Designing a minibinder for a CoA-binding protein

The starting design is a 71-residue minibinder, with two helices joined by an acidic loop, set against a CoA-binding protein from the FCB group.

Target sequence: MNLSKYQNESVIRRLLNESKTIAVYGASNKIWRTSHNICKFLLEVGYEMIPVNPKYDEVLGVKCYPTLSDIETQIDIVDVFRHPSEVIPIAEEAVQIGAKSIWFQESVINEAAAEIASSCGLDVIMDRCILKEYNFLIN

Starting design: SKKKLLYDLKMDIMFLMDYYFYYYFGDDDDDDDGDGGSSDYEEMEQYFQDFYNKMENIYQKLLKLVDDDDD

The predicted pose of the binder on its target:
Amino acid sequence: MNLSKYQNESVIRRLLNESKTIAVYGASNKIWRTSHNICKFLLEVGYEMIPVNPKYDEVLGVKCYPTLSDIETQIDIVDVFRHPSEVIPIAEEAVQIGAKSIWFQESVINEAAAEIASSCGLDVIMDRCILKEYNFLIN
Amino acid sequence: SKKKLLYDLKMDIMFLMDYYFYYYFGDDDDDDDGDGGSSDYEEMEQYFQDFYNKMENIYQKLLKLVDDDDD
């Protein structure tokens, strides 16, 4: 598998610089989970972080939605914290709602999901931590 | 910067914790109890919580050392 096609630095820079609204699929209220810490980071650096998880009513004081389809605003990045075996339906839903991009976090590798999104015109980042990329490229 | 590197290392540890937690219980956001009973899940979650707290404490001490060097 050629991961580098989903790890293009110029695409990552553009997404981080131009995006305002980031939906975090798999956001958690458990402070030891990466998704919780990434939600906190996204708020701290100024993004509109929208948590998505059917288990919670809110995360970090922000209303949490059960699905991507329940979100009423345009989503610039769908940031995915789910096991690789579970991400194809998430990619399909990101396409359905017209998200501009999907970002599969570090260790989330599923080429079929990436190709579903990219074939429909979404930018795709895979197997990269959005926090590490922000700190490397923006800060 | 040394602070940026420390934060990246902390995140690496947290991704590893997520990886091992999944092996024992699945994604907690999809299945609250995983495959084990609720007492096994709660005990393992407490171990992960304790590990995170200890890791965070070490991280904060390392941040202070970096700050003291950044006169």

The binder's first helix lies along the target's Thr34, Ile38, Leu131 and Lys132. Its loop reaches toward the target's Lys30, Arg33 and Arg82, and both helices meet the target's Trp32. All structures and outcomes here are computational predictions, untested by experiment. Every replacement is in the binder, and each design is built from and compared with the best design so far.

Problem. What happens with Met14Phe/Asp29Tyr, in the first helix and the loop?

Solution. Computed binding goes down. Met14 rested against the target's Trp32, Thr34 and Asn37, and Asp29 formed a salt bridge with its Arg82. The variant cannot be placed reliably, so crowding at 14 and lost charge at 29 are only possible explanations.

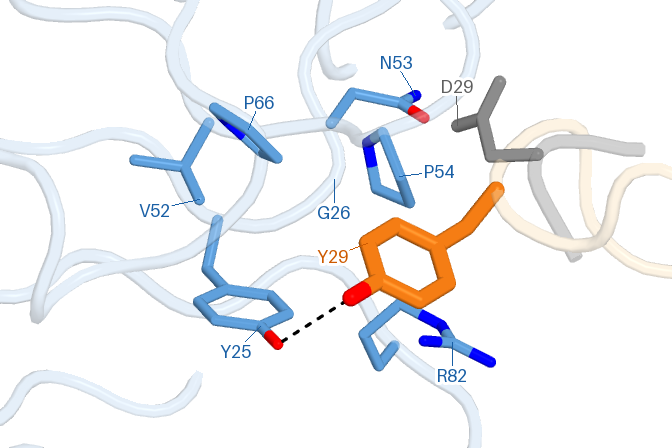
Asp29Tyr near the target's Asn53, Pro54 and Arg82, with the old side chain gray, the new one orange and target residues blue. In every panel, a dashed line is a polar contact in that particular model; the description keeps to bonds found in a majority of the models.

Problem. How does Met14Glu/Glu45Thr, with a replacement in each helix, fare?

Solution. It is predicted to weaken binding, and no dependable pose emerges. A charge replaces the methionine beside the target's Trp32, while threonine cannot keep Glu45's salt bridge to the target's Lys30. Either could be costly.

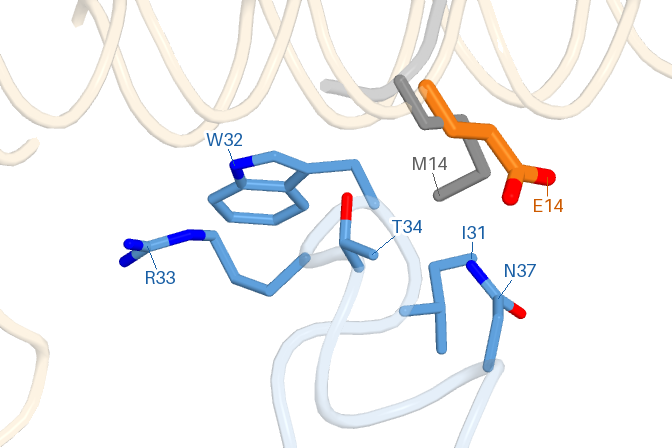
Met14Glu with the target's Trp32, Thr34 and Asn37.

Problem. What does reversing a charge in the first helix, Asp18Arg, do?

Solution. Computed binding falls sharply. Asp18 paired with the target's Arg33 and hydrogen bonded to Thr34, including its backbone. The new pose is uncertain, but arginine would bring positive charge to a site that seems to suit a hydrogen bond acceptor.

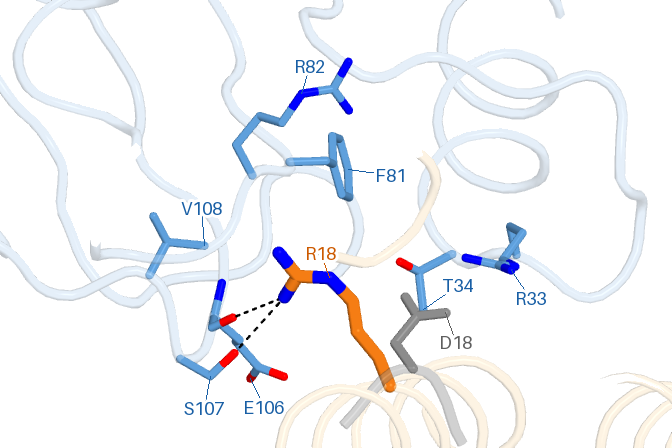
Asp18Arg with the target's Arg33, Thr34 and Glu106.

Problem. Does lengthening a loop acid, Asp29Glu, matter?

Solution. Computed binding hardly moves. Glu29 touches the target's Arg82 without the former salt bridge, and the binder's Asp28 no longer rests against the target's Lys30. The bridge from position 29 appears dispensable.

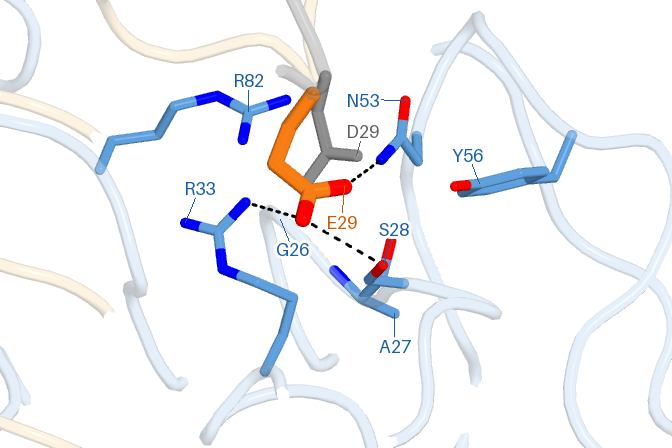
Asp29Glu with the target's Arg33, Asn53 and Arg82.

Problem. What follows from Lys4Asn/Phe15Tyr, both in the first helix?

Solution. The pair is predicted to strengthen binding and is carried forward. Asn4 keeps lysine's hydrogen bond to the backbone of the target's Asn135 but loses the one to Asn139. Tyr15 retains the ring's contacts with the target's Thr34, Glu106 and Cys129 and adds a hydrogen bond to Gln105. That bond may help, though neither replacement is tested alone.

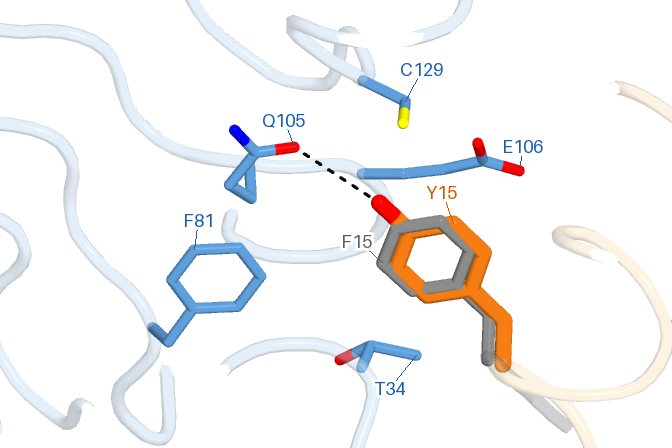
Phe15Tyr with the target's Thr34, Gln105, Glu106 and Cys129.

Problem. What about Met17Tyr/Tyr22Leu, farther along that helix?

Solution. Computed binding goes down. Tyr17 meets the target's Trp32 as methionine did, while Leu22 trades the target's His83 for Arg33. The binder's Asp29 also gains contact with the target's Ser28. These shifts do not clearly explain the decline.

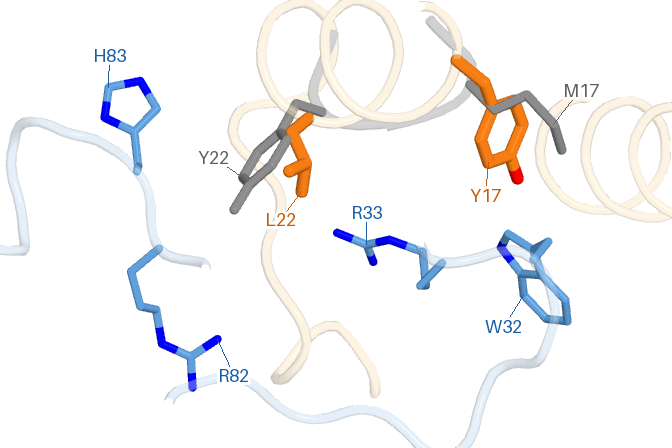
Tyr22Leu and Met17Tyr with the target's Trp32, Arg33 and His83.

Problem. How does the first helix take Asp12Glu/Asp18Leu?

Solution. Predicted binding weakens, and the binder sits differently. Asp12 bridged to the target's Lys132, despite lying near the like-charged Glu106, whereas Glu12 finds no lasting partner. Leu18 touches the target's Trp32 but cannot make the polar bonds to Arg33 and Thr34. Losses at both positions may contribute.

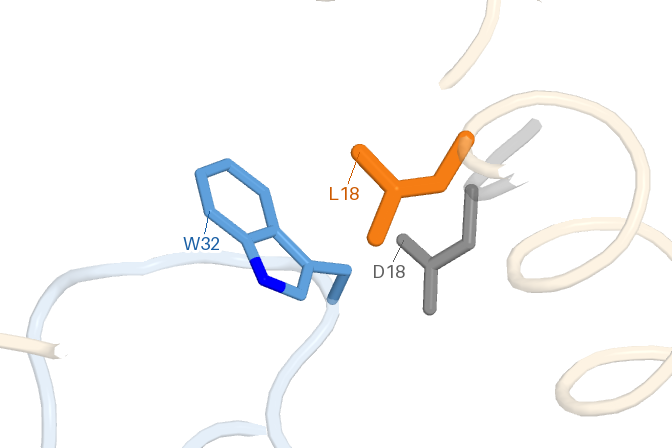
Asp18Leu beside the target's Trp32, with the old binder laid onto the new pose.

Problem. What comes of Asp29Glu/Asp31Asn in the loop?

Solution. Computed binding stays about level. Asp29 has no persistent partner in the best design so far, while Glu29 touches the target's Pro54 and bridges to Arg82. Position 31 only grazes the target either way. An exposed salt bridge competes with water, which may explain the lack of benefit.

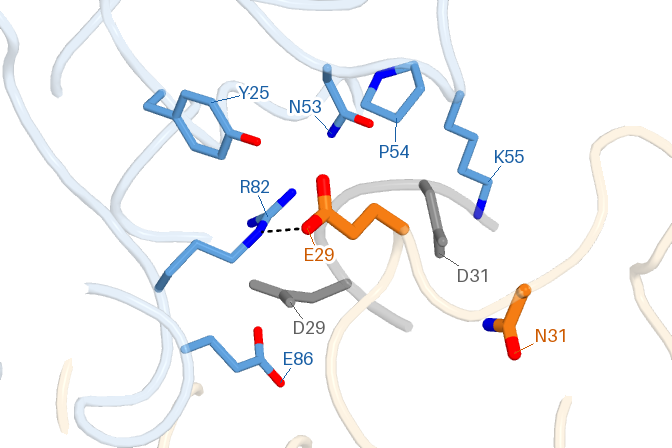
Asp29Glu and Asp31Asn with the target's Pro54, Lys55 and Arg82, the old binder laid onto the new pose.

Problem. How does Asp18His/Glu45Ile, changing an acid in each helix, compare?

Solution. It is predicted to weaken binding greatly and gives no trustworthy pose. Gone are the acids that paired with the target's Arg33 and Lys30. Losing Asp18 fits the effect of Asp18Arg, but Ile45 may share responsibility.

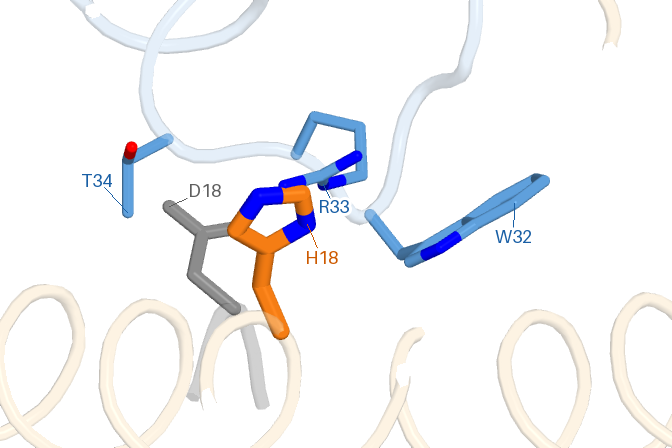
Asp18His with the target's Trp32, Arg33 and Thr34, the variant laid onto the earlier pose.

Problem. What is the effect of Tyr22Glu/Asp29His, in the first helix and the loop?

Solution. There is little change in computed binding. Glu22 exchanges tyrosine's contact with the target's His83 for a salt bridge to Arg33, and His29 settles against Arg82. Gains and losses may cancel, or both positions may be tolerant.

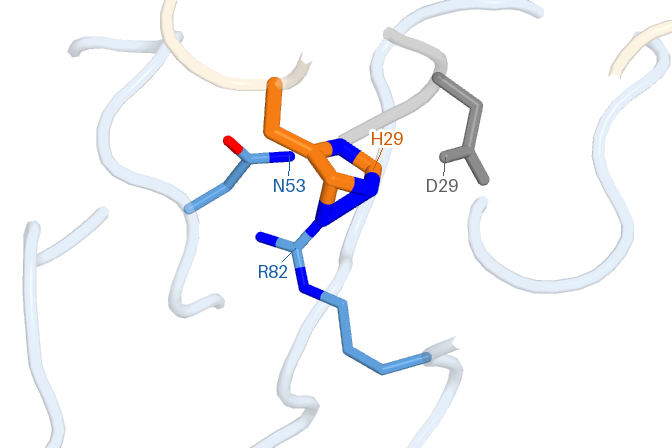
Asp29His with the target's Asn53 and Arg82, the old binder laid onto the new pose.

Problem. What if the first helix becomes more polar through Met11Gln?

Solution. Computed binding goes down. Met11 lay against the target's Thr34, Ile38 and Leu131. Of these, glutamine keeps only Leu131, and it adds a hydrogen bond to Asn37. The bond apparently does not repay the lost nonpolar contact.

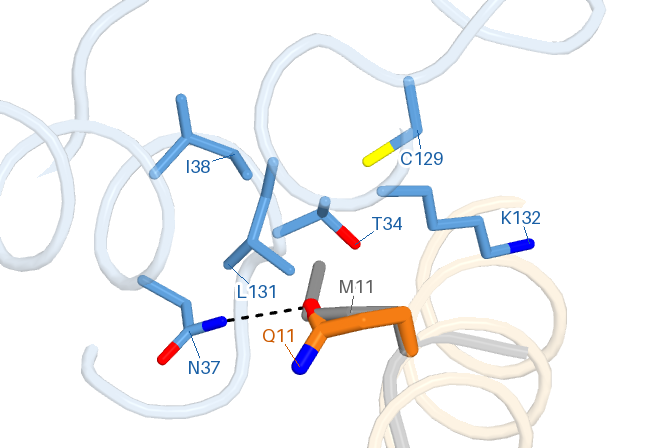
Met11Gln with the target's Thr34, Asn37, Ile38 and Leu131.

Problem. What does removing a ring from the first helix, Tyr7Ala, do?

Solution. Computed binding goes up, and this becomes the best design so far. Tyr7 leaned on the target's Phe41 and Leu131, while alanine just brushes Leu131 and Asn135. The contacts do not explain the gain, though a smaller residue may let the helix settle more easily.

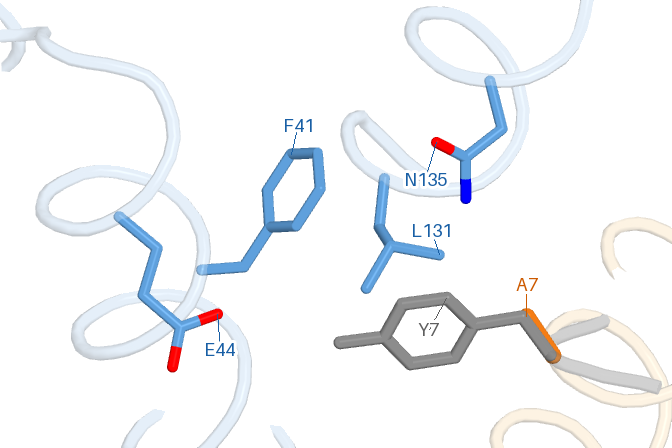
Tyr7Ala with the target's Phe41, Leu131 and Asn135.

Problem. And removing one from the second helix, Tyr52Gln?

Solution. This is predicted to weaken binding. Glutamine still reaches the target's Ile31 and Trp32, but the binder's Met14 loses touch with the target's Arg33. A broad aromatic face probably covers Ile31 and Trp32 better than a flexible amide does.

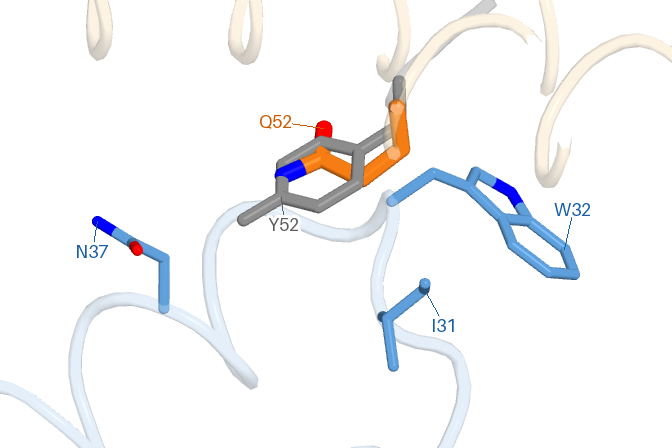
Tyr52Gln with the target's Ile31, Trp32 and Asn37.

Problem. How does a branched side chain in the first helix, Met11Ile, fare?

Solution. Computed binding is essentially unchanged. Isoleucine keeps the target's Thr34, Ile38 and Cys129 and swaps Leu131 for Asn37 and Lys132. The backbones of binder residues 14 and 15 gain hydrogen bonds to Thr34. Set beside Met11Gln, this suggests that nonpolar character matters more here than exact shape. Met11 stays.

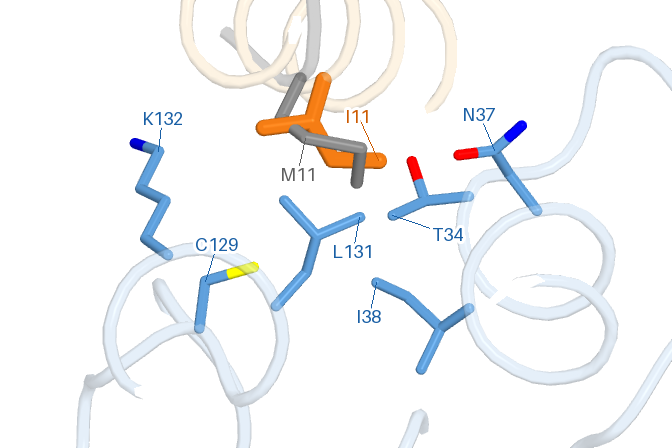
Met11Ile with the target's Thr34, Ile38, Cys129 and Leu131.

Problem. What happens with Gln49Thr in the second helix?

Solution. Predicted binding strengthens, and the replacement is kept. The shorter threonine holds on to the target's Ile31 but lets go of Trp32. In the binder's loop, Asp28 gains contact with the target's Arg33 and Asp29 hydrogen bonds to its Asn53, so the benefit may be indirect.

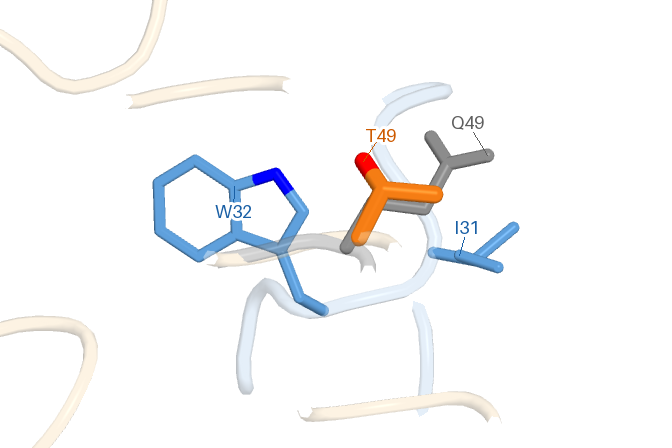
Gln49Thr with the target's Ile31 and Trp32.

Problem. What does trading away loop acids with Asp28Pro/Asp30Ser do?

Solution. Computed binding goes up, making this the best design so far. Pro28 gives up a salt bridge to the target's Arg33 but nestles against Lys30, Trp32 and Arg33, with a backbone hydrogen bond to Lys55. Ser30, like the aspartate before it, stays peripheral. The binder's Asp27 and Asp29 now bridge to Arg33, although its Asp18, Asp29 and Tyr41 each lose a hydrogen bond. Proline may steady the loop, but its share cannot be separated from serine's.

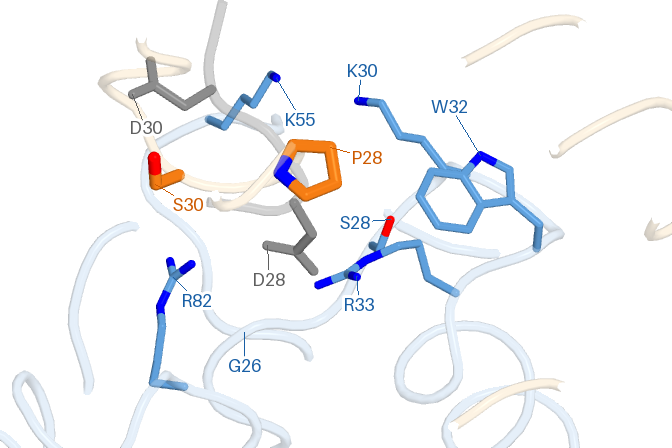
Asp28Pro and Asp30Ser with the target's Lys30, Trp32, Arg33 and Lys55.

Problem. How does Tyr15Asp/Asp29Gln, in the first helix and the loop, compare?

Solution. Computed binding drops steeply. Asp15 hydrogen bonds to the target's Thr34, but loses the ring's contacts and the Gln105 bond and puts negative charge near Glu106. Gln29 abandons the target's Ser28, Arg33, Asn53 and Tyr56 for Phe81 and Arg82. The binder's Met11 and Met14 also lose contacts. Position 29 tolerated some earlier changes, but it is better connected in this loop, so both replacements may hurt.

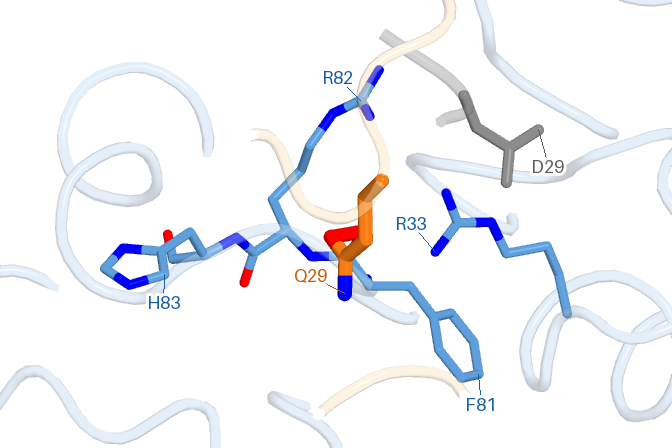
Asp29Gln with the target's Arg33, Phe81 and Arg82, the old binder laid onto the new pose.

Problem. What does an aromatic ring in the first helix, Asp18Tyr, bring?

Solution. It is predicted to weaken binding severely. Tyr18 lies against the target's Arg33 without the salt bridge or the bond to Thr34, and the binder's Asp27 loses its own bridge to Arg33. New hydrogen bonds from the binder's Tyr19 and Tyr52 to the target's Ser107 and Asn37, respectively, do not compensate. A small acid seems to suit this site.

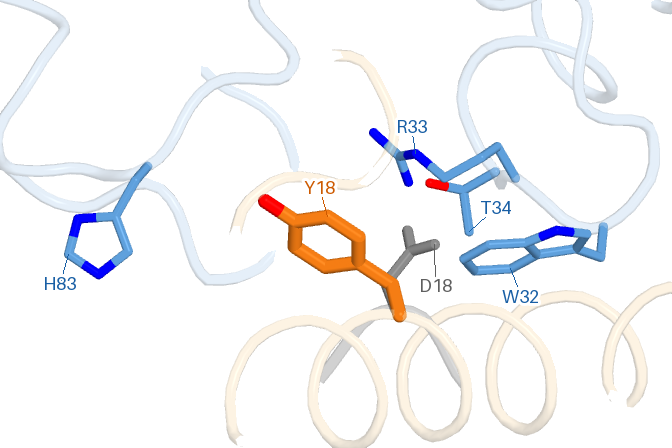
Asp18Tyr with the target's Trp32, Arg33 and Thr34.

Problem. What about an acid in the second helix, Tyr52Asp?

Solution. Computed binding goes far down. Aspartate touches the target's Trp32 but loses Ile31. The binder's Met14 again parts from the target's Arg33, though Asp18 regains a bond to the Thr34 backbone. A short, charged side chain probably covers this nonpolar patch even less well than glutamine.

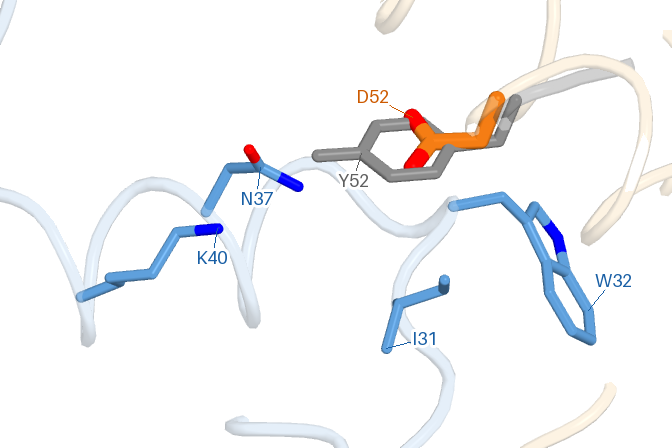
Tyr52Asp with the target's Ile31, Trp32 and Lys40.

The best design overall carries Lys4Asn/Tyr7Ala/Phe15Tyr/Asp28Pro/Asp30Ser/Gln49Thr. Its computed binding is far stronger than the starting design's, and its interface is predicted with confidence.

Final design: SKKNLLADLKMDIMYLMDYYFYYYFGDPDSDDDGDGGSSDYEEMEQYFTDFYNKMENIYQKLLKLVDDDDD

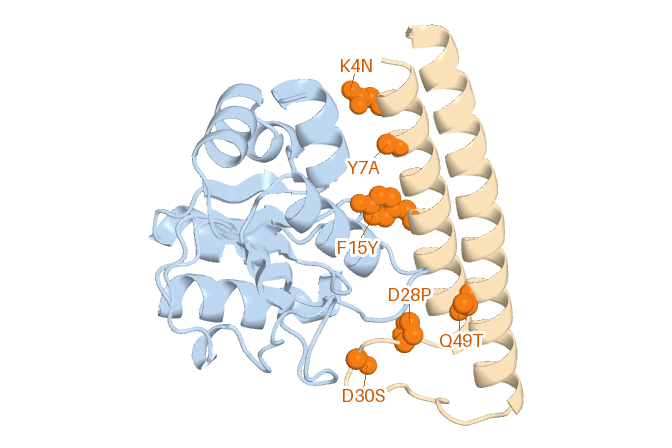
The final complex, with the target pale blue, the binder pale orange and side chains that differ from the start as orange spheres.

What does this target want from a binder? The predictions favor aspartate at binder position 18, facing the target's Arg33 and Thr34, since every design that replaces it fares worse. They favor methionine or isoleucine at 11 against the target's Ile38, and tyrosine at 52 over its Ile31 and Trp32. Binder residues Met14, Met17, Phe21 and Phe48 complete the cover around Trp32. Small side chains do well at binder positions 7 and 49. Tyr15, reaching the target's Gln105, and Pro28, flanked by acids that pair with its Arg33, are also favored, though each arrives with a second replacement.

The predictions argue against bulky or positive residues at binder position 18, glutamine at 11, and glutamine or aspartate at 52. Less certainly, they disfavor an acid at 15, beside the target's Glu106. Added contacts do not by themselves raise computed binding, which seems to depend more on matching each side chain to the surface it meets.